Side-chain preferences of an antibody Fv modelled against a YchJ-like protein

The target was a YchJ-like middle NTF2-like domain-containing protein from Bacteroidota, of which the sequence used may represent a single domain. The site combined a surface of β-strands with a neighbouring loop region.

Target sequence: MNCNCGSNNPYGTCCMPFIEGHHQAPTAESLMRSRYTAFTLANIDYLMKTHHVSTRPIKDKLEILNWAKSVQWMGLTILNTQKGKAHDKDGIVEFKALYIENGTLQAIHEKSLFRNEKGIWYYVSGQHY

Starting Fv: VH: QVQLQESGPGLVKPSETLSLTCTVSGFSISDYNWHWVRQAPGKGLEWLGVILTDGKTHYNTPFTSRLTISVDTSKNQFSLKLSSVTAADTAVYYCARTEKTAFDHWGQGTLVTVSS VL: EIVLTQSPDFQSVTPKEKVTITCRASQSVVFALHWYQQKPDQSPKLLIKHANTLQSGIPSRFSGSGSGTDFTLTINSLEAEDAATYYCQQGYDEERTFGQGTKLEIK

Folding the sequences together gives this model.
């Protein structure tokens, strides 16, 4: 089965090793793809632990979980990346994620900041379009 | 409905410890990151430090040896202790909250004067 | 430390005019730049977050733009109630910093 992140690779060799905790996502882009896949699987625990603690939305955990379950995810497109390689300290991933909510096609267009701390990538925050 | 309220002595003697408490209502203190920011009379805003949801703290570099921020979850409060104060520590002290990287809620502020 | 430099320090303005305040960062903060309004004897109030996102309840005459090191707060038609001091703040680093402030007064 192809990974939901749009890489055209099998889930088992794409996002699953990161989501299941076998390996760390090596780049900001790979973390972004794994977080999108976690949204499609409603894996709230992965979303929380990969969100940097300084911005982690603990209060919204249940709301995010319920929202992720309530929409039909339609795909992820990576529009641009800046830095975010394995040796970088931060990275930017711009993406568009499509989903159907209450019968209406919706889009998230976001430029996201990621930070590498001690070899682990975290999502920090995003600028929305 | 959210309210942050600073409390503590308005006057502190030089070399002593400034101690303030911020009481939070409307939210669980465990759900957010909590900051102290100060403003000397007629001056700009100066960030002091934060306590994160995991209990980790980060302090503004000049304050690392004097500043302690702590949380009391049973009282829904967090506190500031600044040791060895001088007149330069006279300021309005604000408690504040972030949800992401912006301060979306602020207390009213409390003036603390350091004077003999 | 990321230093934020605002310009101007002070501006006397006429109601209904367009006002522009700039904030320059000593290094890139990407989009993690926020704007606050502070009136005398009041706590700061968040206006704009992440460079360009208007905070709920803030009038639409306020807007923000920029990225990286150069940011702008704009008030498109100044009201008398907008007389205040304005601060930018970066949230890129754990050690938050503020600009020195821009004071707006009404002519």
């Amino acid at each position: 089965m192809n990974c939901n992140c749009g890489s055209n690779n099998p889930y088992g060799t794409c996002c699953m090793p990161f989501i299941e905790g076998h390996h760390q996502a090596p780049t900001a882009e790979s973390l972004m793809r794994s977080r999108y896949t976690a949204f499609t699987l409603a894996n709230i625990d992965y979303l929380m632990k990969t969100h940097h603690v300084s911005t982690r939305p603990i209060k919204d955990k249940l709301e995010i979980l319920n929202w992720a379950k309530s929409v039909q995810w339609m795909g992820l497109t990576i529009l641009n990346t800046q830095k975010g390689k394995a040796h970088d300290k931060d990275g930017i991933v711009e993406f568009k994620a499509l989903y159907i909510e209450n019968g209406t096609l919706q889009a998230i267009h976001e430029k996201s900041l990621f930070r590498n701390e001690k070899g682990i990538w975290y999502y920090v925050s995003g600028q929305h379009y | 409905q959210v309210q942050l309220q600073e409390s503590g002595p308005g006057l502190v003697k030089p070399s002593e410890t400034l101690s303030l408490t911020c009481t939070v209502s409307g939210f669980s203190i465990s759900d957010y990151n909590w900051h102290w920011v100060r403003q000397a009379p007629g001056k700009g805003l100066e960030w002091l430090g934060v306590i994160l949801t995991d209990g980790k703290t980060h302090y503004n570099t000049p304050f690392t040896s004097r500043l302690t921020i702590s949380v009391d979850t049973s009282k829904n409060q967090f506190s500031l202790k600044l040791s060895s104060v001088t007149a330069a520590d006279t300021a309005v002290y604000y408690c504040a909250r972030t949800e992401k990287t912006a301060f979306d809620h602020w207390g009213q502020g409390t003036l603390v004067t350091v004077s003999s | 430390e990321i230093v934020l430099t605002q310009s101007p320090d002070f501006q006397s303005v006429t109601p209904k005019e367009k006002v522009t305040i700039t904030c320059r960062a000593s290094q890139s903060v990407v989009f993690a730049l926020h704007w606050y309004q502070q009136k005398p004897d009041q706590s700061p109030k968040l206006l704009i977050k992440h460079a360009n996102t208007l905070q709920s309840g803030i009038p639409s005459r306020f807007s923000g733009s920029g990225s990286g090191t150069d940011f702008t707060l704009t008030i498109n038609s100044l009201e008398a109630e907008d007389a205040a001091t304005y601060y930018c703040q970066q949230g890129y680093d754990e050690e938050r910093t503020f600009g020195q402030g821009t004071k707006l007064e009404i002519k």

Binder residues carry the prefix H: for the heavy chain or L: for the light chain, and unprefixed residues belong to the target. Numbering is sequential along each chain and follows no antibody scheme. All structures and binding outcomes described here were computed, and none was measured.

In the starting model, the heavy chain met the target loop at Val53, Ser54, Ile58 and Lys59. The light chain lay across the strands, reaching Asp90, Ile92, Lys111 to Leu113, Arg115, and Ser125 to Gln127. Each variant was made from, and compared with, the best design up to that point, termed the working design.

The first variant was H:Leu52Val + L:Glu94Leu. The leucine, in CDR-H2, rested against Ser54, while the CDR-L3 glutamate only grazed His52 and Ser54. Predicted affinity was far lower, and the starting design was retained. The Fv could no longer be placed reliably on the target. Valine may have been too short to reach the loop, or leucine ill suited to a polar edge, but the two effects could not be separated.

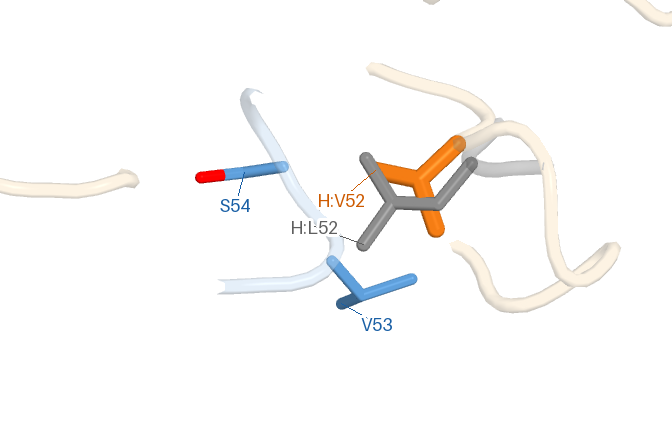
H:Leu52Val beside Val53 and Ser54, with the old side chain in gray, the new one in orange and target residues in blue. Only one of the repeated predictions is pictured each time, with dashes for its possible hydrogen bonds; the text counts only contacts that most of the models share.

In L:Phe31Tyr + L:Asn52Gln, the CDR-L1 phenylalanine had spanned Lys111 to Leu113 and Ser125 to Gln127, and the CDR-L2 asparagine had brushed Gln127. This pair was expected to reduce affinity sharply and was discarded. No dependable complex emerged. A ring lying so closely on the strands may have had no room for a hydroxyl, although the longer glutamine could also have contributed.

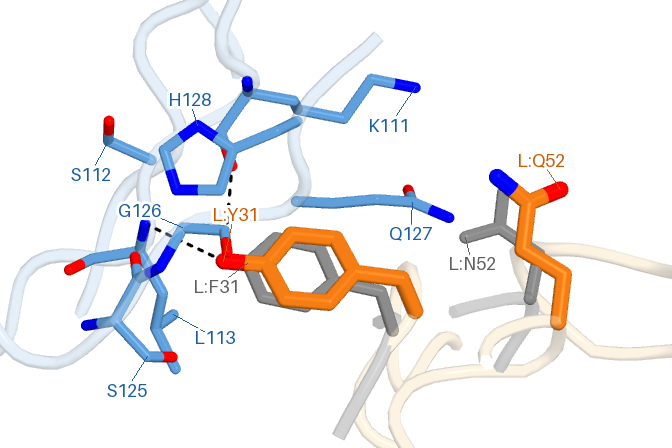
L:Phe31Tyr + L:Asn52Gln with Lys111 to Leu113 and Ser125 to His128.

L:Phe31Ser + L:Tyr92Ala replaced the same phenylalanine along with a CDR-L3 tyrosine, which leaned on Leu113, hydrogen-bonded to Asp90 and used its backbone to bond with Arg115. The combination was predicted to be severely damaging. The binding orientation became uncertain, probably because two small side chains could not cover the surface that the aromatic rings had buried.

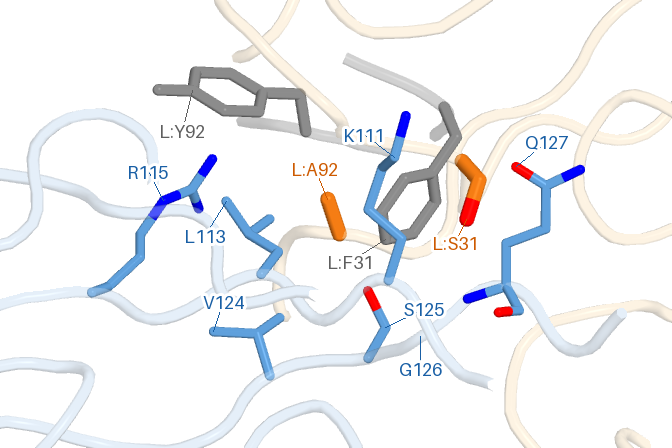
L:Phe31Ser + L:Tyr92Ala with Lys111, Leu113, Arg115 and Val124 to Gln127.

H:Asn33Thr + L:Tyr92Trp enlarged the ring on Leu113 and altered a CDR-H1 asparagine that sat against Ser54 and hydrogen-bonded to its backbone. Predicted affinity fell far below that of the starting design. Without a trustworthy model, the cause remained open: threonine may have missed the backbone bond, or the indole may have been too bulky.

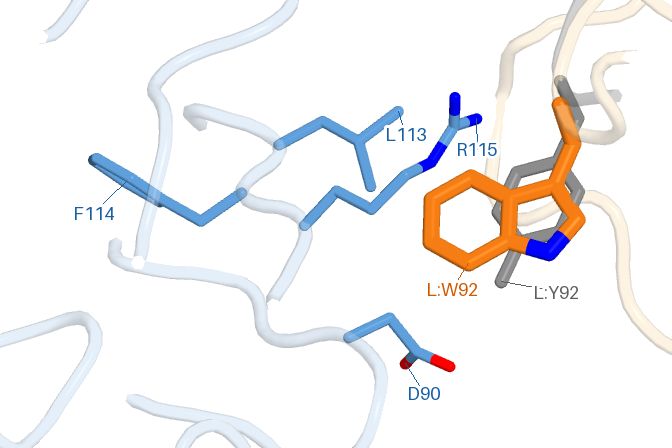
L:Tyr92Trp with Asp90, Leu113, Phe114 and Arg115.

The single swap H:Tyr32His changed a CDR-H1 ring that lay against Lys59. It was expected to reduce affinity, though less severely than the preceding pairs, and was not kept. The placement of the Fv was again doubtful. The smaller, more polar imidazole may have covered the lysine less well, a loss this interface apparently could not absorb.

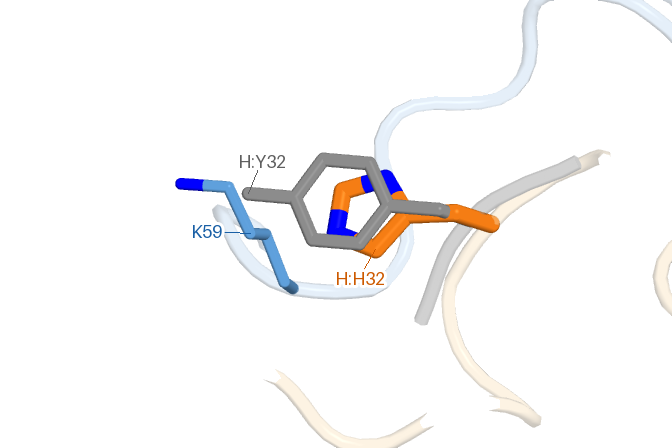
H:Tyr32His beside Lys59.

H:Ser30Leu concerned a nearby CDR-H1 residue with no consistent contact to the target. The swap was predicted to be tolerated without benefit, so serine stayed. Leucine found no partner either, suggesting that hydrophobic bulk added little when out of the target's reach.

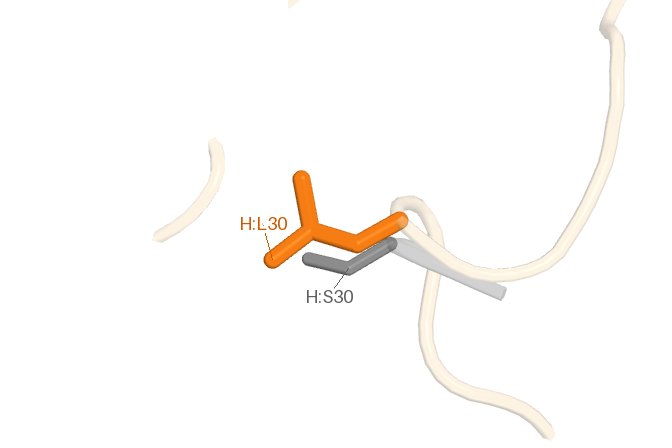
H:Ser30Leu, with no target residue near enough to be drawn.

L:Tyr92Arg exchanged only the tyrosine that engaged Asp90, Leu113 and Arg115. On its own, this was predicted to be highly damaging. No well-defined complex was obtained. Although arginine could in principle pair with Asp90, it removed the ring from Leu113 and brought positive charge near Arg115, and either may have outweighed that attraction.

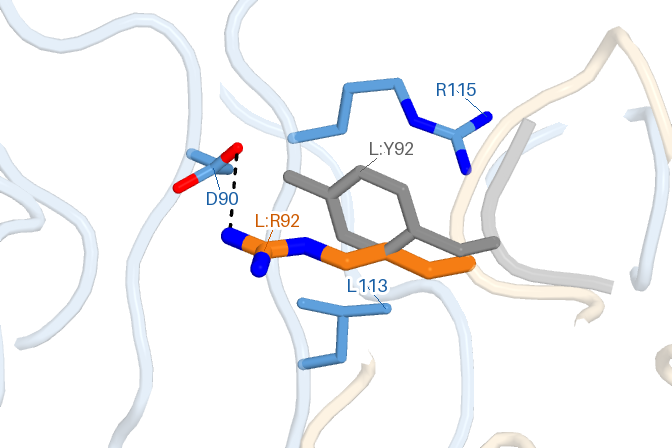
L:Tyr92Arg among Asp90, Leu113 and Arg115.

L:Ala32Glu lengthened the residue following L:Phe31, where alanine had made no lasting contact. The swap was expected to enhance affinity, and this variant became the working design. Glutamate lay against Leu113 and hydrogen-bonded to Ser125, while H:Lys100 also came to rest on Ser125. The side chain seemed to suit this mixed surface, offering methylene groups to the leucine and a polar tip to the serine.

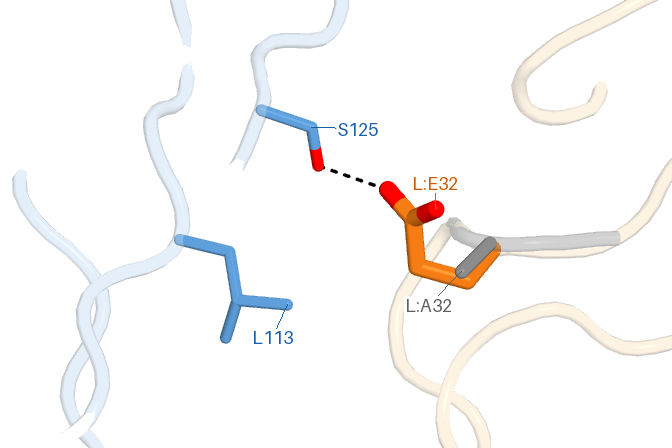
L:Ala32Glu with Leu113 and Ser125.

On that background, L:Tyr92Phe removed the hydroxyl from a tyrosine that touched Asp90 and Leu113 and formed hydrogen bonds to Asp90 and Arg115. Predicted affinity was essentially unchanged, and tyrosine was retained. Phenylalanine lost the bond to Asp90 but preserved the packing and the backbone bond to Arg115. The ring therefore appeared to matter more than its hydroxyl, with the caveat that the other swaps here had been made without L:Glu32.

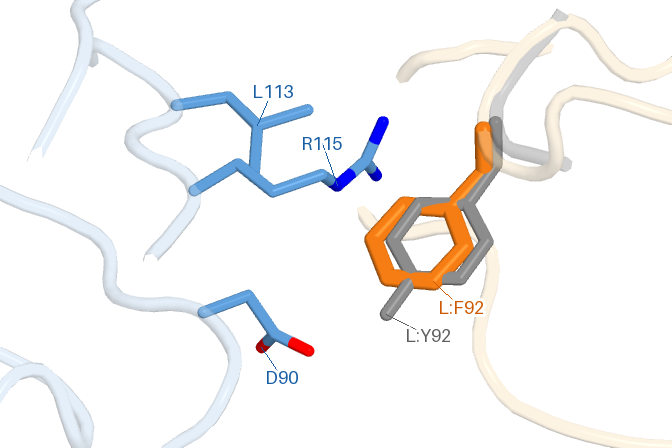
L:Tyr92Phe among Asp90, Leu113 and Arg115.

H:Tyr32His was then applied to the working design containing L:Glu32, in which the tyrosine still lay against Lys59. This time it was predicted to be tolerated, though it was not adopted. Histidine kept the lysine contact, H:Phe27 joined it there, H:Asn33 settled against Ser54, and L:Glu94 drew near the similarly charged Glu117. The added light-chain contacts may have made the complex less sensitive to this swap, illustrating how an outcome can depend on its background.

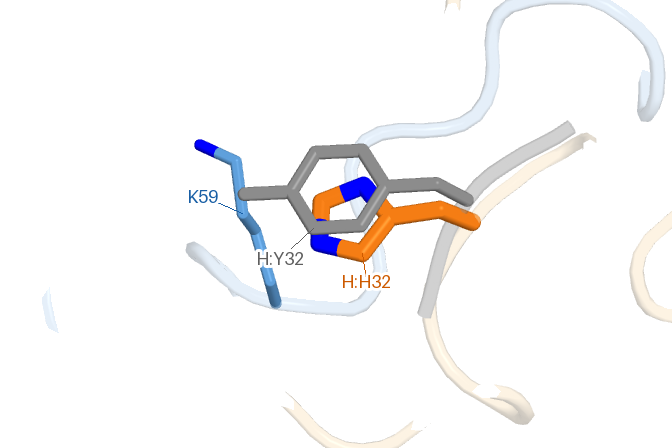
H:Tyr32His and the target's Lys59.

L:Asn52Ile altered the CDR-L2 asparagine, which by now rested on Gln127. Little change in affinity was predicted, and the working design stood. Isoleucine made the same contact, implying that it did not require an amide.

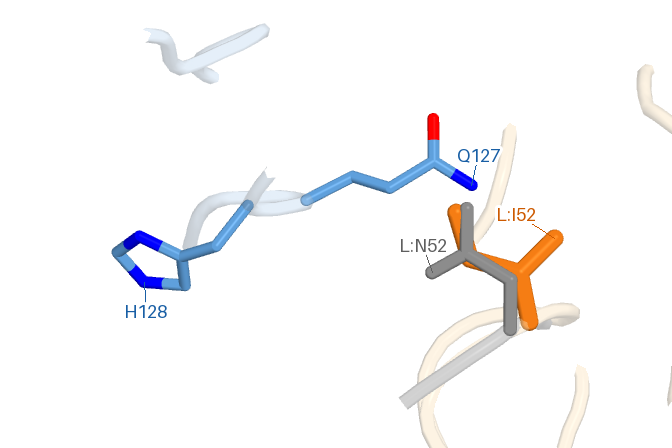
L:Asn52Ile with Gln127 and His128.

At the adjacent position, L:Ala51Thr replaced an alanine that only skimmed Gln127. The swap was predicted to be neutral and was left out. Threonine scarcely reached the glutamine either, and L:Glu94 again approached Glu117. The position seemed too peripheral for a modest enlargement to matter.

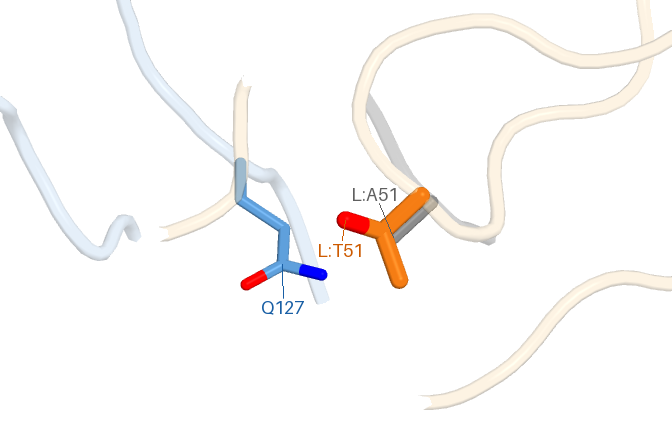
L:Ala51Thr near Gln127.

H:Tyr32Gly + H:Lys56Glu removed the ring on Lys59 and reversed the charge of a CDR-H2 residue that had no persistent target contact. Together the swaps were predicted to be advantageous, and both joined L:Glu32 in the working design. Neither new residue engaged the target steadily, but H:Phe27 now lay against Lys59. Glycine may have let CDR-H1 adjust so that one ring stood in for another, and glutamate may have improved long-range electrostatics. The contacts did not fully explain the gain, since H:Phe27 had also reached Lys59 in the neutral histidine variant, and neither swap could be credited alone.

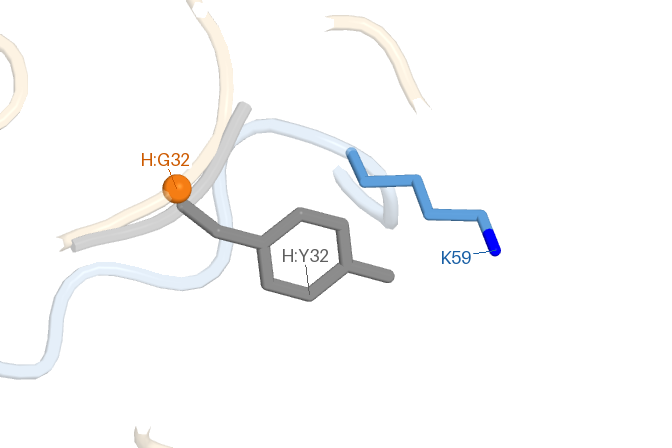
H:Tyr32Gly beside Lys59.

H:Lys100Ser shortened a CDR-H3 residue that pressed against Thr55 and Ser125, between the loop and the strands. Predicted affinity was much higher, and the swap was carried forward. Serine made only glancing contact with Ser54, Thr55, Val124 and Ser125, so new interactions did not account for the result. More plausibly, the lysine had crowded this junction or held a charge partly shielded from water, and a small neutral residue relieved that cost.

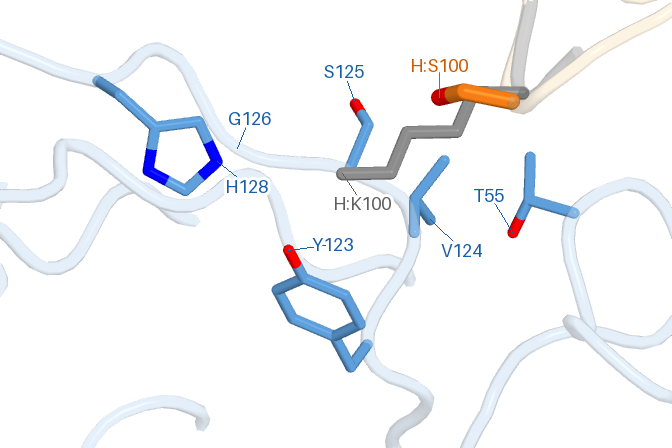
H:Lys100Ser with Thr55, Tyr123 to Gly126, and His128.

H:Asn33Pro + L:Phe31Val changed the asparagine bonded to the Ser54 backbone and the phenylalanine spread across the strands. A large reduction in affinity was expected, and the pair was rejected. Proline, which cannot donate a hydrogen bond, hardly met Ser54, and valine kept only the contact with Gln127. Elsewhere, L:Asn52 gained a hydrogen bond to Gln127, H:Asp31 left Ile58, and H:Arg97 was no longer close to Lys59. Both halves of the interface had lost contacts, and either loss could have driven the outcome.

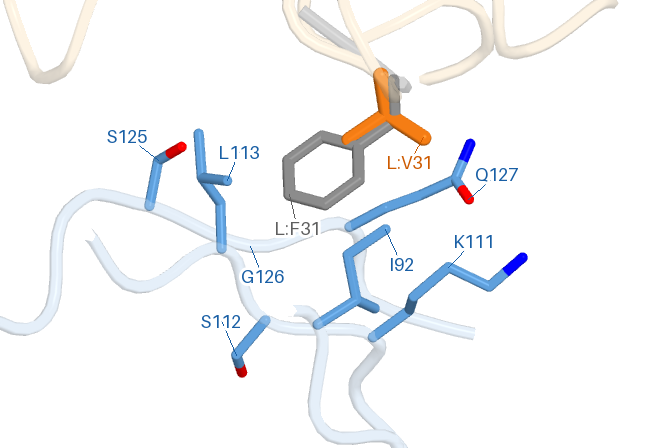
L:Phe31Val with Ile92, Lys111 to Leu113 and Ser125 to Gln127.

H:Phe27Trp enlarged the CDR-H1 ring that had come to lie on Lys59. Predicted affinity stayed about level, and phenylalanine was kept. Tryptophan held the same contact, L:Tyr92 gained packing against Asp90, and H:Arg97 ceased to sit near Lys59. The smaller ring apparently covered the lysine adequately.

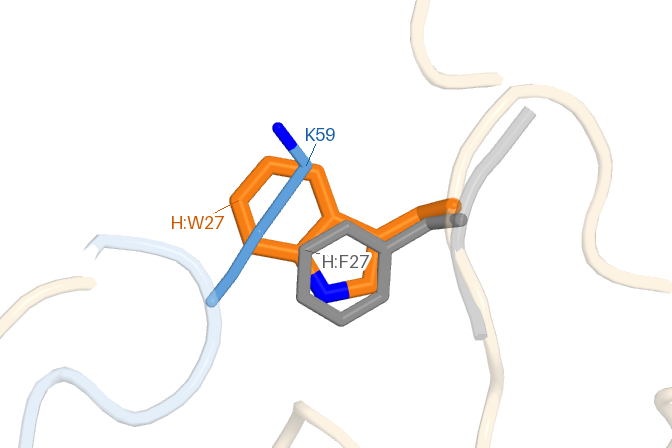
H:Phe27Trp beside Lys59.

The best design overall carried H:Tyr32Gly + H:Lys56Glu + H:Lys100Ser + L:Ala32Glu. Its predicted affinity was far higher than that of the starting Fv, and its interface was modelled with confidence.

Final Fv: VH: QVQLQESGPGLVKPSETLSLTCTVSGFSISDGNWHWVRQAPGKGLEWLGVILTDGETHYNTPFTSRLTISVDTSKNQFSLKLSSVTAADTAVYYCARTESTAFDHWGQGTLVTVSS VL: EIVLTQSPDFQSVTPKEKVTITCRASQSVVFELHWYQQKPDQSPKLLIKHANTLQSGIPSRFSGSGSGTDFTLTINSLEAEDAATYYCQQGYDEERTFGQGTKLEIK

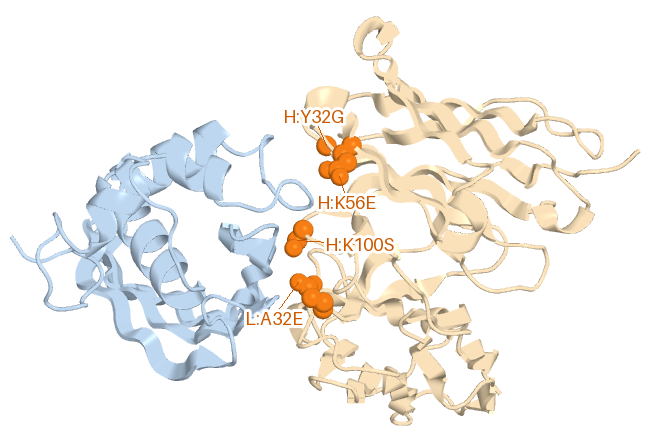
The final complex, with the target in pale blue, the binder in pale orange and the side chains that differ from the start as orange spheres.

On the target's strands, the predictions favored phenylalanine at L:31, tyrosine or phenylalanine at L:92, and a glutamate at L:32 reaching Leu113 and Ser125. L:Val30 on Ile92 and L:His50, hydrogen-bonded to Gly126 and Gln127, completed this surface but were not varied. On the loop, the favored designs kept H:Asn33 and H:Leu52 against Ser54 and an aromatic ring against Lys59, which H:27 supplied once H:Gly32 and H:Glu56 had been introduced together. At H:100, where loop and strands met, a small neutral serine was strongly preferred to lysine.

The clearest thing to avoid was arginine at L:92. Every variant that replaced L:Phe31, H:Asn33 or H:Leu52 also had far lower predicted affinity, although these positions were changed only in pairs. Extra bulk or hydrophobicity at H:27, H:30, L:51 and L:52 brought no predicted gain. Overall, the predictions favored a binder that laid aromatic rings on the strands, kept its hydrogen bond to the loop backbone, and placed no long, positively charged side chain between the two.